Researcher: The target is endoribonuclease L-PSP from Agaricomycetes, possibly a single domain of it, and the binder is a nanobody, numbered sequentially along its chain.

Target sequence: MASVQKINSDENPKHTHILSHATKVPGLIFLSGQTPVGQDGKVVAGGIKEHTAQCITNLGNVLKAAGSSWENVVKVNVYLKNMDDFGSMNEVYEKLLPAPKPARTCIQAAKLPNDVDVEIEAIAAY

Starting nanobody: EVQLVESGGGLVQAGGSLGLSCSASGLTNSIIYMGWYRQAPGKQREFVARIYVIDITYYADTVKGRFTISRDNAKNTVYLQMNSLKPEDTAVYYCSSYHMTFPEYWGQGTLVTVSS

Computed backbone of the complex, before any changes:
Amino acid sequence: MASVQKINSDENPKHTHILSHATKVPGLIFLSGQTPVGQDGKVVAGGIKEHTAQCITNLGNVLKAAGSSWENVVKVNVYLKNMDDFGSMNEVYEKLLPAPKPARTCIQAAKLPNDVDVEIEAIAAY
Amino acid sequence: EVQLVESGGGLVQAGGSLGLSCSASGLTNSIIYMGWYRQAPGKQREFVARIYVIDITYYADTVKGRFTISRDNAKNTVYLQMNSLKPEDTAVYYCSSYHMTFPEYWGQGTLVTVSS
């Protein structure tokens, strides 16, 4: 029976009553979606570009705590409040993520937690 | 490997200004953002500011409105303009870089002393 580790990064706000930042099984790490909050739990100032950068940073913090990194990410899901932000989100995403890019899905969600404009989740190898 | 070299530290009177710089050399194409941390005597290292390669910036609440981080794309150099300095800003200021892979890289630090 494979072991399951529950992982949380001290660099991100924790909500351990309802989720772990990631769960790790042999070979794979499943990361909870990250909204664009800073360490204080508040959405960072700015628009979709700042928010995308913060989501990517938050996922990077969890990857580090789980013993992995962005180059080992195999799948990303991007959830947008408004698909009109697709181009601006991609500008940041393209610049910050290492090449070659992981597999990706992007959809417009009806509503995201705290009515944020972007949430990003990932699955990684290690 | 990336090397980070800080400069610009020194002694300044309260209310004054000081500019720090940090030059990165080596495999710098993997840098996602660079930033500044500081450590006062007997205290833990604390975040000051960071700037992404796409010029998005973040600041600690204690320095917002007084400090400005900027970068020079051509030279892989990051600057920290510190205005309206207070004695509590006295610290060793460290430059750091965040990459796709680990570890993070750190400079050796530059001392800023703000006299009352």

How does it sit?

Modeller: Every structure and binding effect here is inferred by computation rather than observed. The nanobody meets a largely helical surface. In CDR2, Tyr52 rests against target Ala53 and Leu96 and hydrogen-bonds to Thr57. Binder Val53 meets target Lys95, Ile54 covers Val92 and Lys95, and Ile56 lies along Lys49 and Glu50. Binder Tyr58 touches target Val44 and hydrogen-bonds to the Glu50 backbone.

CDR1's Ile32 also reaches target Leu96. In CDR3, Met100 nestles against target Trp70, Leu96 and Pro98, Thr101 meets Glu71, and Glu104 forms a salt bridge with Lys64.

Researcher: What does Phe102→Met in CDR3 do?

Modeller: It is predicted to be harmless, with little change either way. Phenylalanine only grazes target Lys64, while methionine hydrogen-bonds to it through the backbone, which needs no particular side chain. The starting sequence remains the working design.

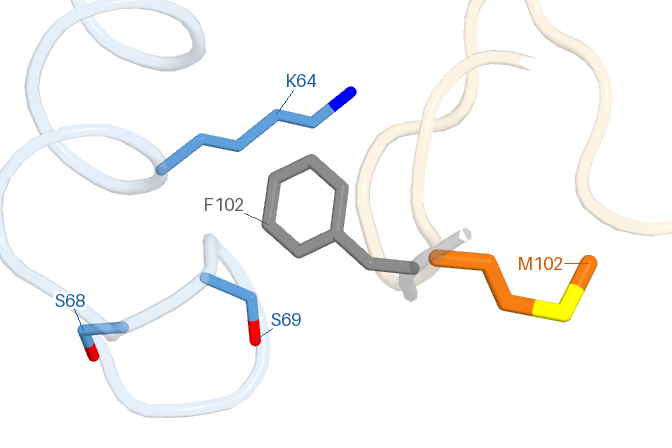
Phe102→Met near target Lys64, Ser68 and Ser69, with the old side chain gray, the new one orange and target residues blue. The close-ups each come from a single predicted structure, whose polar contacts are dashed; the text counts only contacts that most of the models share.

Researcher: And Ile56→Val and Tyr58→Met in CDR2, with Tyr98→Val in CDR3?

Modeller: That combination is predicted to bind worse and is dropped. It shortens the side chain against target Lys49 and Glu50, removes the hydroxyl that bonds to Glu50, and replaces a ring skimming Gly60 and Asn61. No reliable arrangement emerges, and the blame cannot be divided.

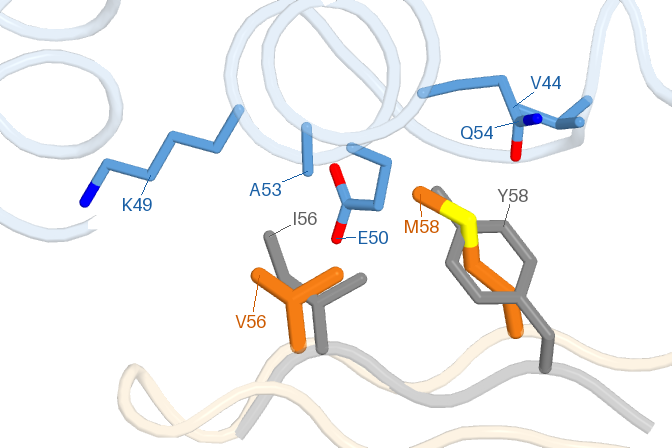
Tyr58→Met and Ile56→Val beside target Val44, Lys49, Glu50, Ala53 and Gln54.

Researcher: What about Pro103→Asp in CDR3?

Modeller: It is predicted to be damaging, so proline stays. The proline has no lasting contact with the target, yet the variant's placement becomes uncertain. Contacts don't explain this, though losing proline's rigidity might unsettle the loop.

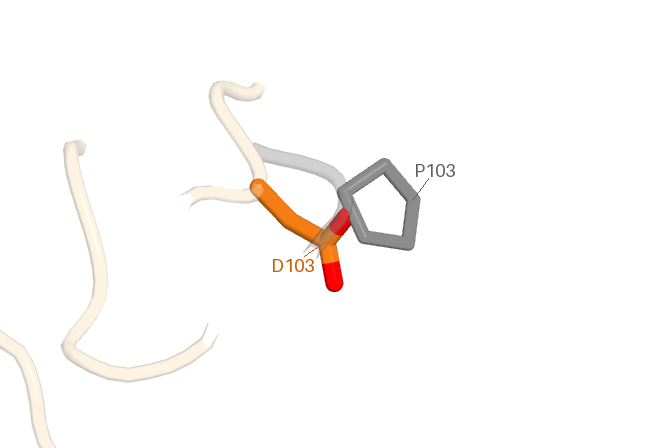
Pro103→Asp, with no target residue near enough to draw.

Researcher: How does Ile54→Phe in CDR2 fare?

Modeller: It is computed to be unfavorable and is not kept. Isoleucine fits against target Val92 and Lys95, whereas the phenylalanine variant cannot be placed with confidence. A large, flat ring may not fit there, although it is also hydrophobic.

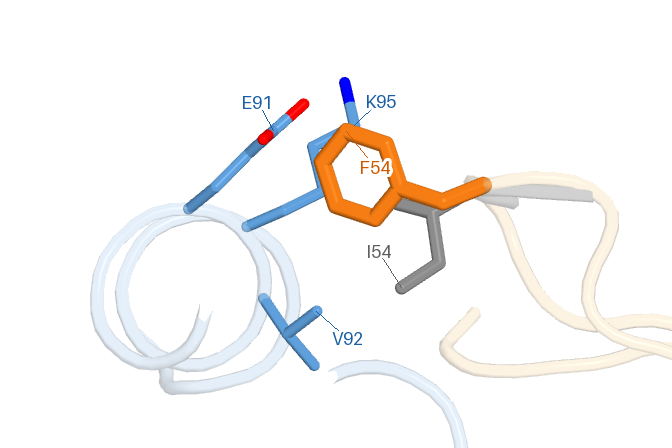
Ile54→Phe laid onto the earlier design's pose, near target Glu91, Val92 and Lys95.

Researcher: Suppose Tyr58→Ile, Tyr98→Lys and Phe102→Met come together?

Modeller: The trio is predicted to bind more tightly and becomes the working design. Ile58 gives up the hydrogen bond but lies against target Val44 and Glu50. Lys98 hydrogen-bonds to target Asn61, which tyrosine only brushed, despite bringing positive charge near target Lys64. Met102 makes no consistent contact.

Elsewhere, binder Tyr33 settles against target Thr57, and the binder's own Lys64 against target Ala45. Since Phe102→Met alone changes little, positions 58 and 98 are the likelier contributors, but this round cannot separate them.

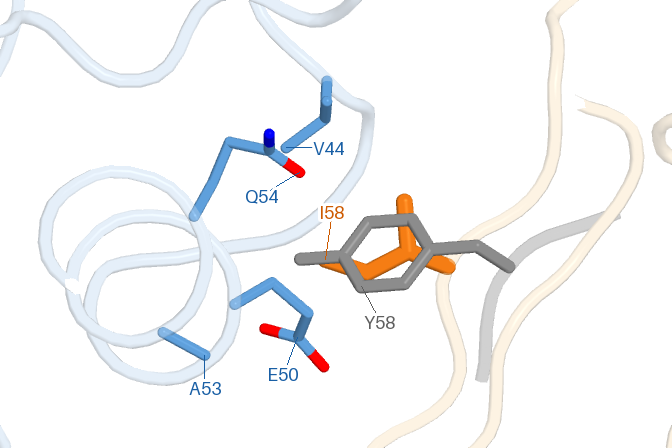
Tyr58→Ile beside target Val44, Glu50, Ala53 and Gln54.

Researcher: What happens with Tyr52→Val, Ile56→Thr and Ile58→Phe in CDR2?

Modeller: They are predicted to be very harmful and are discarded. Valine cannot make Tyr52's hydrogen bonds to target Thr57 and the Ala53 backbone. Threonine brings polarity where Ile56 meets target Lys49, Glu50 and Val92, and phenylalanine adds bulk by Val44. Any of these could explain why no dependable complex appears.

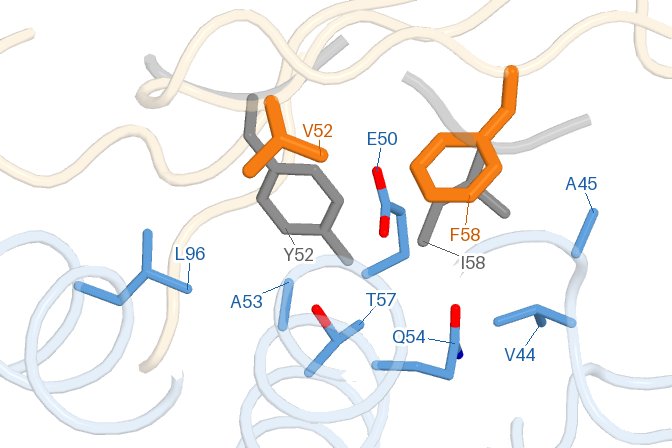
Tyr52→Val and Ile58→Phe among target Val44, Glu50, Ala53, Thr57 and Leu96.

Researcher: And the binder's Ile56→Leu, Thr57→Asn and Ile58→Val?

Modeller: This set is predicted to bind much more weakly, so it is left behind. Binder Thr57 only skims target Glu50, while both isoleucines lean on it and on nearby valines. The variant finds no convincing placement. Exact side-chain shape may matter here, though no replacement is isolated.

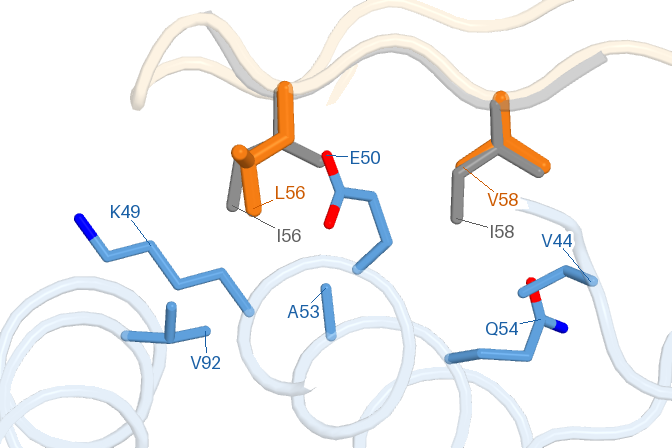
Ile56→Leu and Ile58→Val near target Val44, Lys49, Glu50 and Val92.

Researcher: What about Tyr52→His alone?

Modeller: It is computed to be strongly unfavorable, and tyrosine stays. Histidine is aromatic and can hydrogen-bond, but it is shorter. It probably cannot reach target Thr57 and the Ala53 backbone while covering Leu96, although the modelled complex is too uncertain to show this.

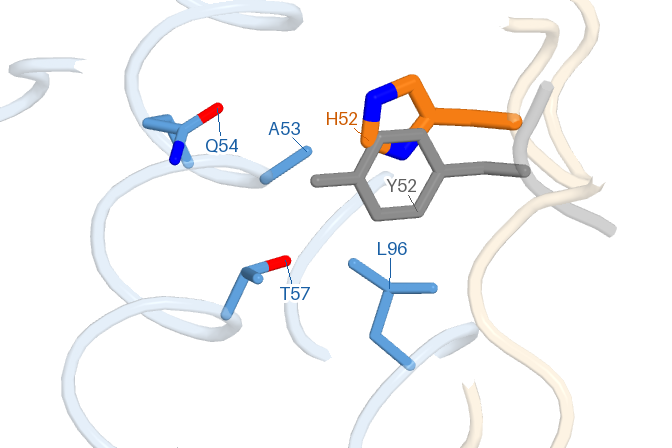
Tyr52→His beside target Ala53, Gln54, Thr57 and Leu96.

Researcher: How does Tyr33→Trp in CDR1 come out?

Modeller: The replacement is predicted to bind worse and is not adopted. Tyrosine rests against target Thr57, which tryptophan merely grazes, and binder Lys98 loses its hydrogen bond to target Asn61. The larger ring seems to disturb the local fit.

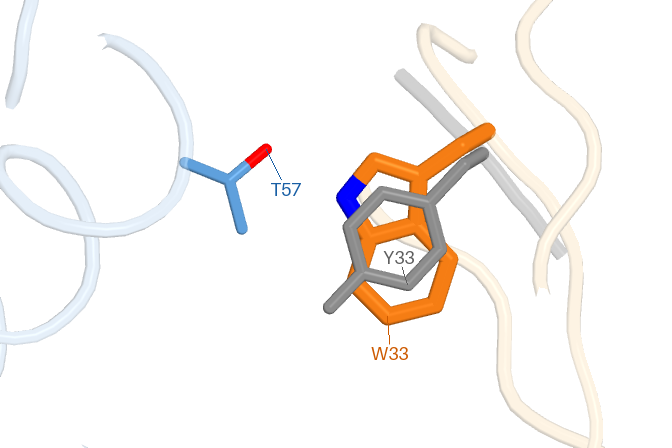
Tyr33→Trp next to target Thr57.

Researcher: And Tyr52→Leu?

Modeller: Leucine is predicted to be highly damaging, so tyrosine remains. It could offer nonpolar surface to target Ala53 and Leu96 but cannot supply the hydrogen bonds, and no trustworthy arrangement results. Taken with histidine, this suggests the site wants both tyrosine's reach and its hydroxyl.

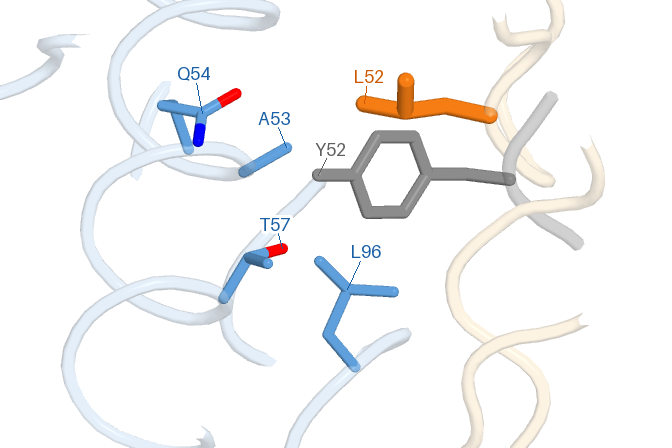
Tyr52→Leu beside target Ala53, Gln54, Thr57 and Leu96.

Researcher: What of Asn29→Ser in CDR1, with Thr101→Ala and Glu104→Arg in CDR3?

Modeller: They are predicted to be tolerated, with no clear gain, and the working design stands. Position 29 has no regular contact either way, and Ala101 keeps only a faint touch on target Glu71. Glu104 pairs with target Lys64 while sitting near negative Glu11, and arginine pairs with Glu11 instead. Binder Lys98 loses target Asn61 and Met100 loses Trp70, so gains and losses may cancel.

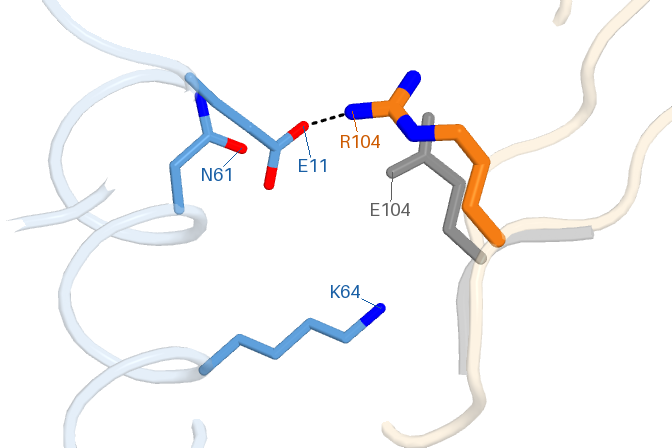
Glu104→Arg near target Glu11, Asn61 and Lys64.

Researcher: What does Ile58→Tyr do?

Modeller: It is predicted to bind far worse, so isoleucine stays. The fit against target Val44 and Glu50 gives way to an uncertain complex. Tyrosine is accommodated in the starting design, so the preference for isoleucine may depend on the accompanying CDR3 replacements.

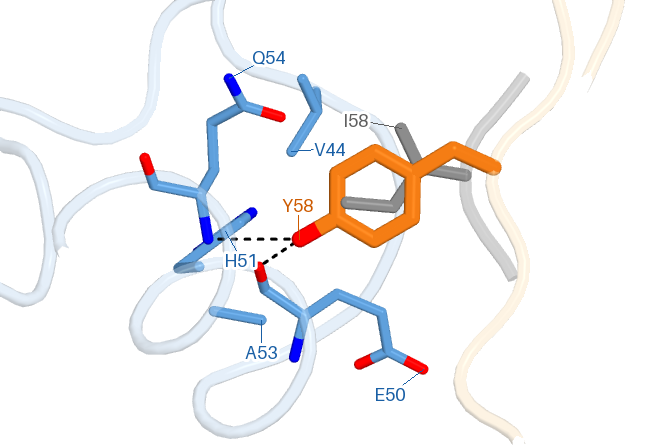
Ile58→Tyr near target Val44, Glu50, His51, Ala53 and Gln54.

Researcher: And Thr28→Ile in CDR1, together with Ile58→Tyr and Met100→Ile?

Modeller: The group is computed to be very unfavorable and is set aside. Thr28 has no persistent contact, while Met100 lies against target Trp70, Leu96, Leu97 and Pro98. The variant cannot be reliably positioned, but Ile58→Tyr does that alone, so we learn little about the other replacements.

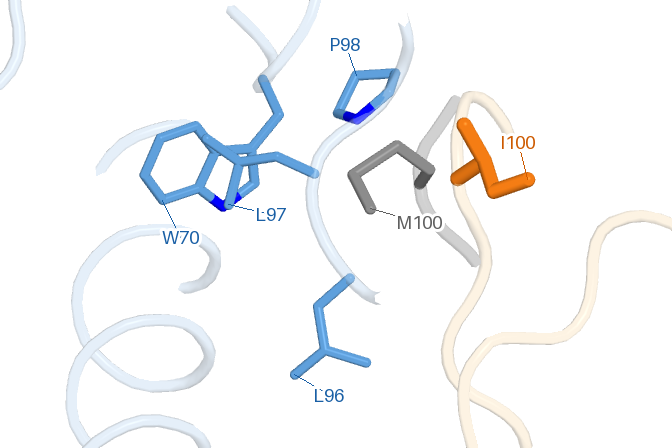
Met100→Ile laid onto the earlier design's pose, by target Trp70, Leu96, Leu97 and Pro98.

Researcher: What about Met100→Phe?

Modeller: It is predicted to be advantageous and joins the working design. Phenylalanine meets the same target residues, Trp70, Leu96, Leu97 and Pro98, and its broad, rigid ring plausibly fills this hydrophobic patch better. Binder His99 and Met102 gain backbone hydrogen bonds to target Lys64. Binder Thr101 leaves target Glu71, and framework Asp61 moves away from the similarly charged target Asp40.

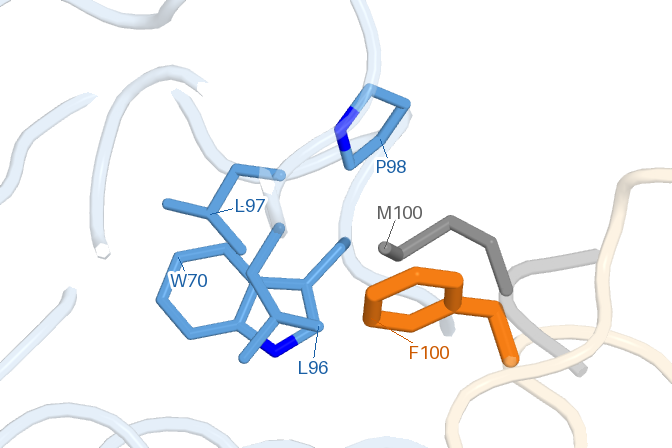
Met100→Phe against target Trp70, Leu96, Leu97 and Pro98.

Researcher: How does the binder's Ile56→Val do alone?

Modeller: It is predicted to bind more weakly and is not retained. Valine keeps target Lys49 and Glu50 but, being a carbon shorter, misses Val92. The backbone bonds to target Lys64 vanish and binder Asp61 approaches target Asp40 again. Added contacts from Ile58 to target Gln54 and Thr101 to Glu71 apparently don't compensate.

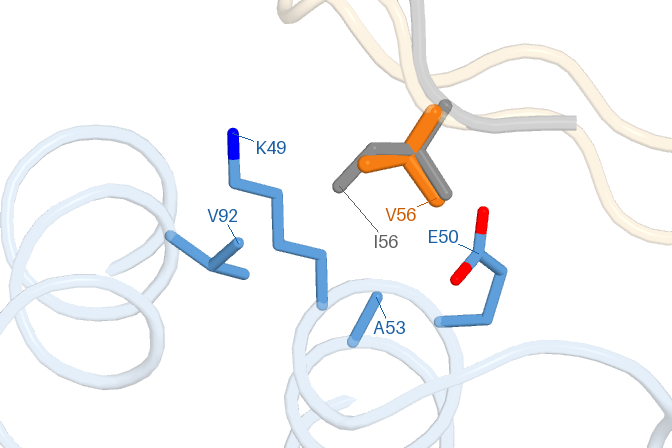
Ile56→Val near target Lys49, Glu50, Ala53 and Val92.

Researcher: And Phe100→Leu?

Modeller: That is predicted to be severely harmful, so phenylalanine stays. Leucine keeps target Trp70, Leu97 and Pro98 but loses Leu96. The backbone bonds to target Lys64 go too, while binder Thr101 regains target Glu71 and Asp61 nears Asp40. Phenylalanine and methionine both extend farther than leucine, suggesting that reach matters as well as hydrophobicity.

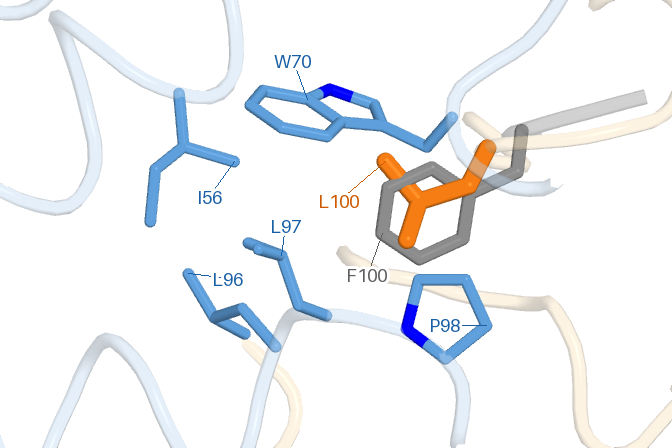
Phe100→Leu among target Ile56, Trp70, Leu96, Leu97 and Pro98.

Researcher: What does Pro103→Asp do in the present working design?

Modeller: Here it is predicted to be helpful and is carried forward, unlike in the starting design. Neither residue holds a contact with the target, so the effect looks indirect. Binder Ile32 meets target Leu96, and Asp61 forms a salt bridge with target Lys42, though it also nears Asp40. Binder Lys98 no longer sits near target Lys64, easing repulsion, while the backbone bonds to that lysine are lost. Perhaps the altered CDR3 now benefits from a different loop shape.

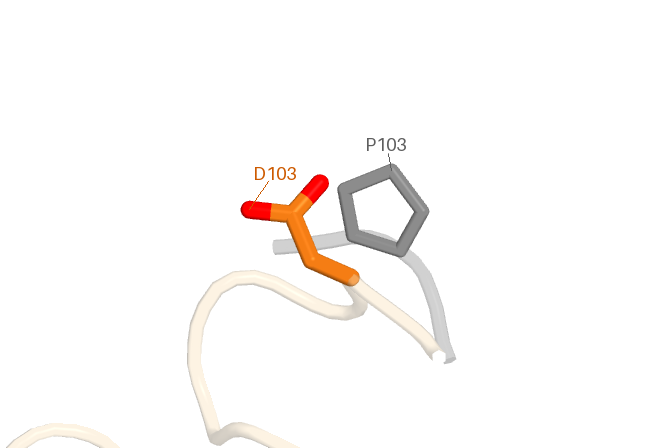
Pro103→Asp with the old binder laid onto the new pose, and no target residue near enough to draw.

Researcher: And Met102→Asp?

Modeller: It is computed to be unfavorable, and methionine stays. Methionine now stretches across target Gly60, Leu63, Lys64 and Ser69, while aspartate keeps only Lys64 and Ser69 and forms no salt bridge. A short, charged side chain seems a poor substitute for that nonpolar coverage.

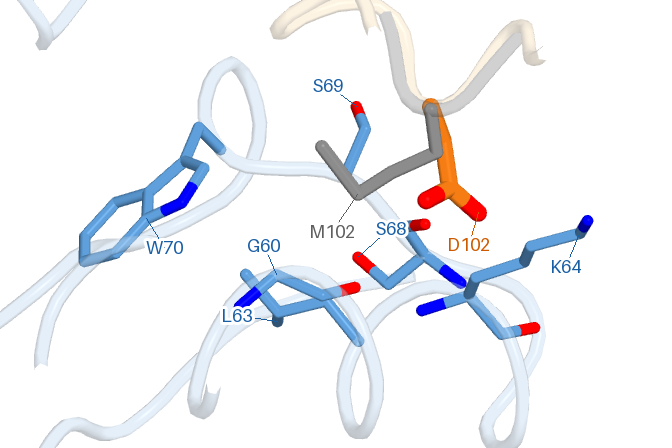
Met102→Asp near target Gly60, Leu63, Lys64, Ser68, Ser69 and Trp70.

Researcher: Which design is best overall?

Modeller: The one carrying Tyr58→Ile, Tyr98→Lys, Met100→Phe, Phe102→Met and Pro103→Asp. It is predicted to bind far better than the start, with a confidently modelled interface.

Final nanobody: EVQLVESGGGLVQAGGSLGLSCSASGLTNSIIYMGWYRQAPGKQREFVARIYVIDITIYADTVKGRFTISRDNAKNTVYLQMNSLKPEDTAVYYCSSKHFTMDEYWGQGTLVTVSS

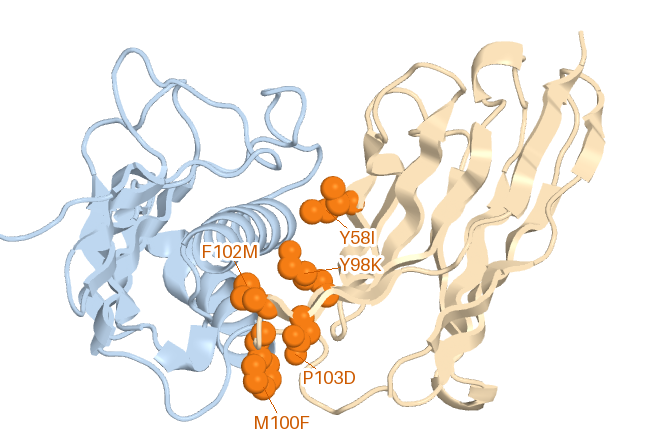
The whole final complex, with the target pale blue, the binder pale orange and side chains that differ from the start as orange spheres.

Researcher: So what does this target want from a binder?

Modeller: In CDR2, the predictions favor Tyr52, hydrogen-bonding to target Thr57 and the Ala53 backbone, surrounded by isoleucines. Ile54 covers target Val92, Lys95 and Leu96, Ile56 spans Lys49 to Val92, and Ile58 meets Val44 and Gln54. CDR1's Tyr33 adds a snug contact with target Thr57.

In CDR3 they favor Phe100, which ends up against target Trp70, Glu71 and Pro98, with a backbone hydrogen bond to Trp70, and the long, nonpolar Met102 across Gly60 and Leu63. Polar support comes from binder Arg50 to target Gln54, Lys98 to Asn61, Asp61 to Lys42 and Glu104 to Lys64, though none is tested alone. Asp103 is favored only in the later background.

The predictions argue against shorter side chains at binder positions 52 and 56, leucine at 100, aspartate at 102, tryptophan at 33, phenylalanine at 54, and a return to tyrosine at 58.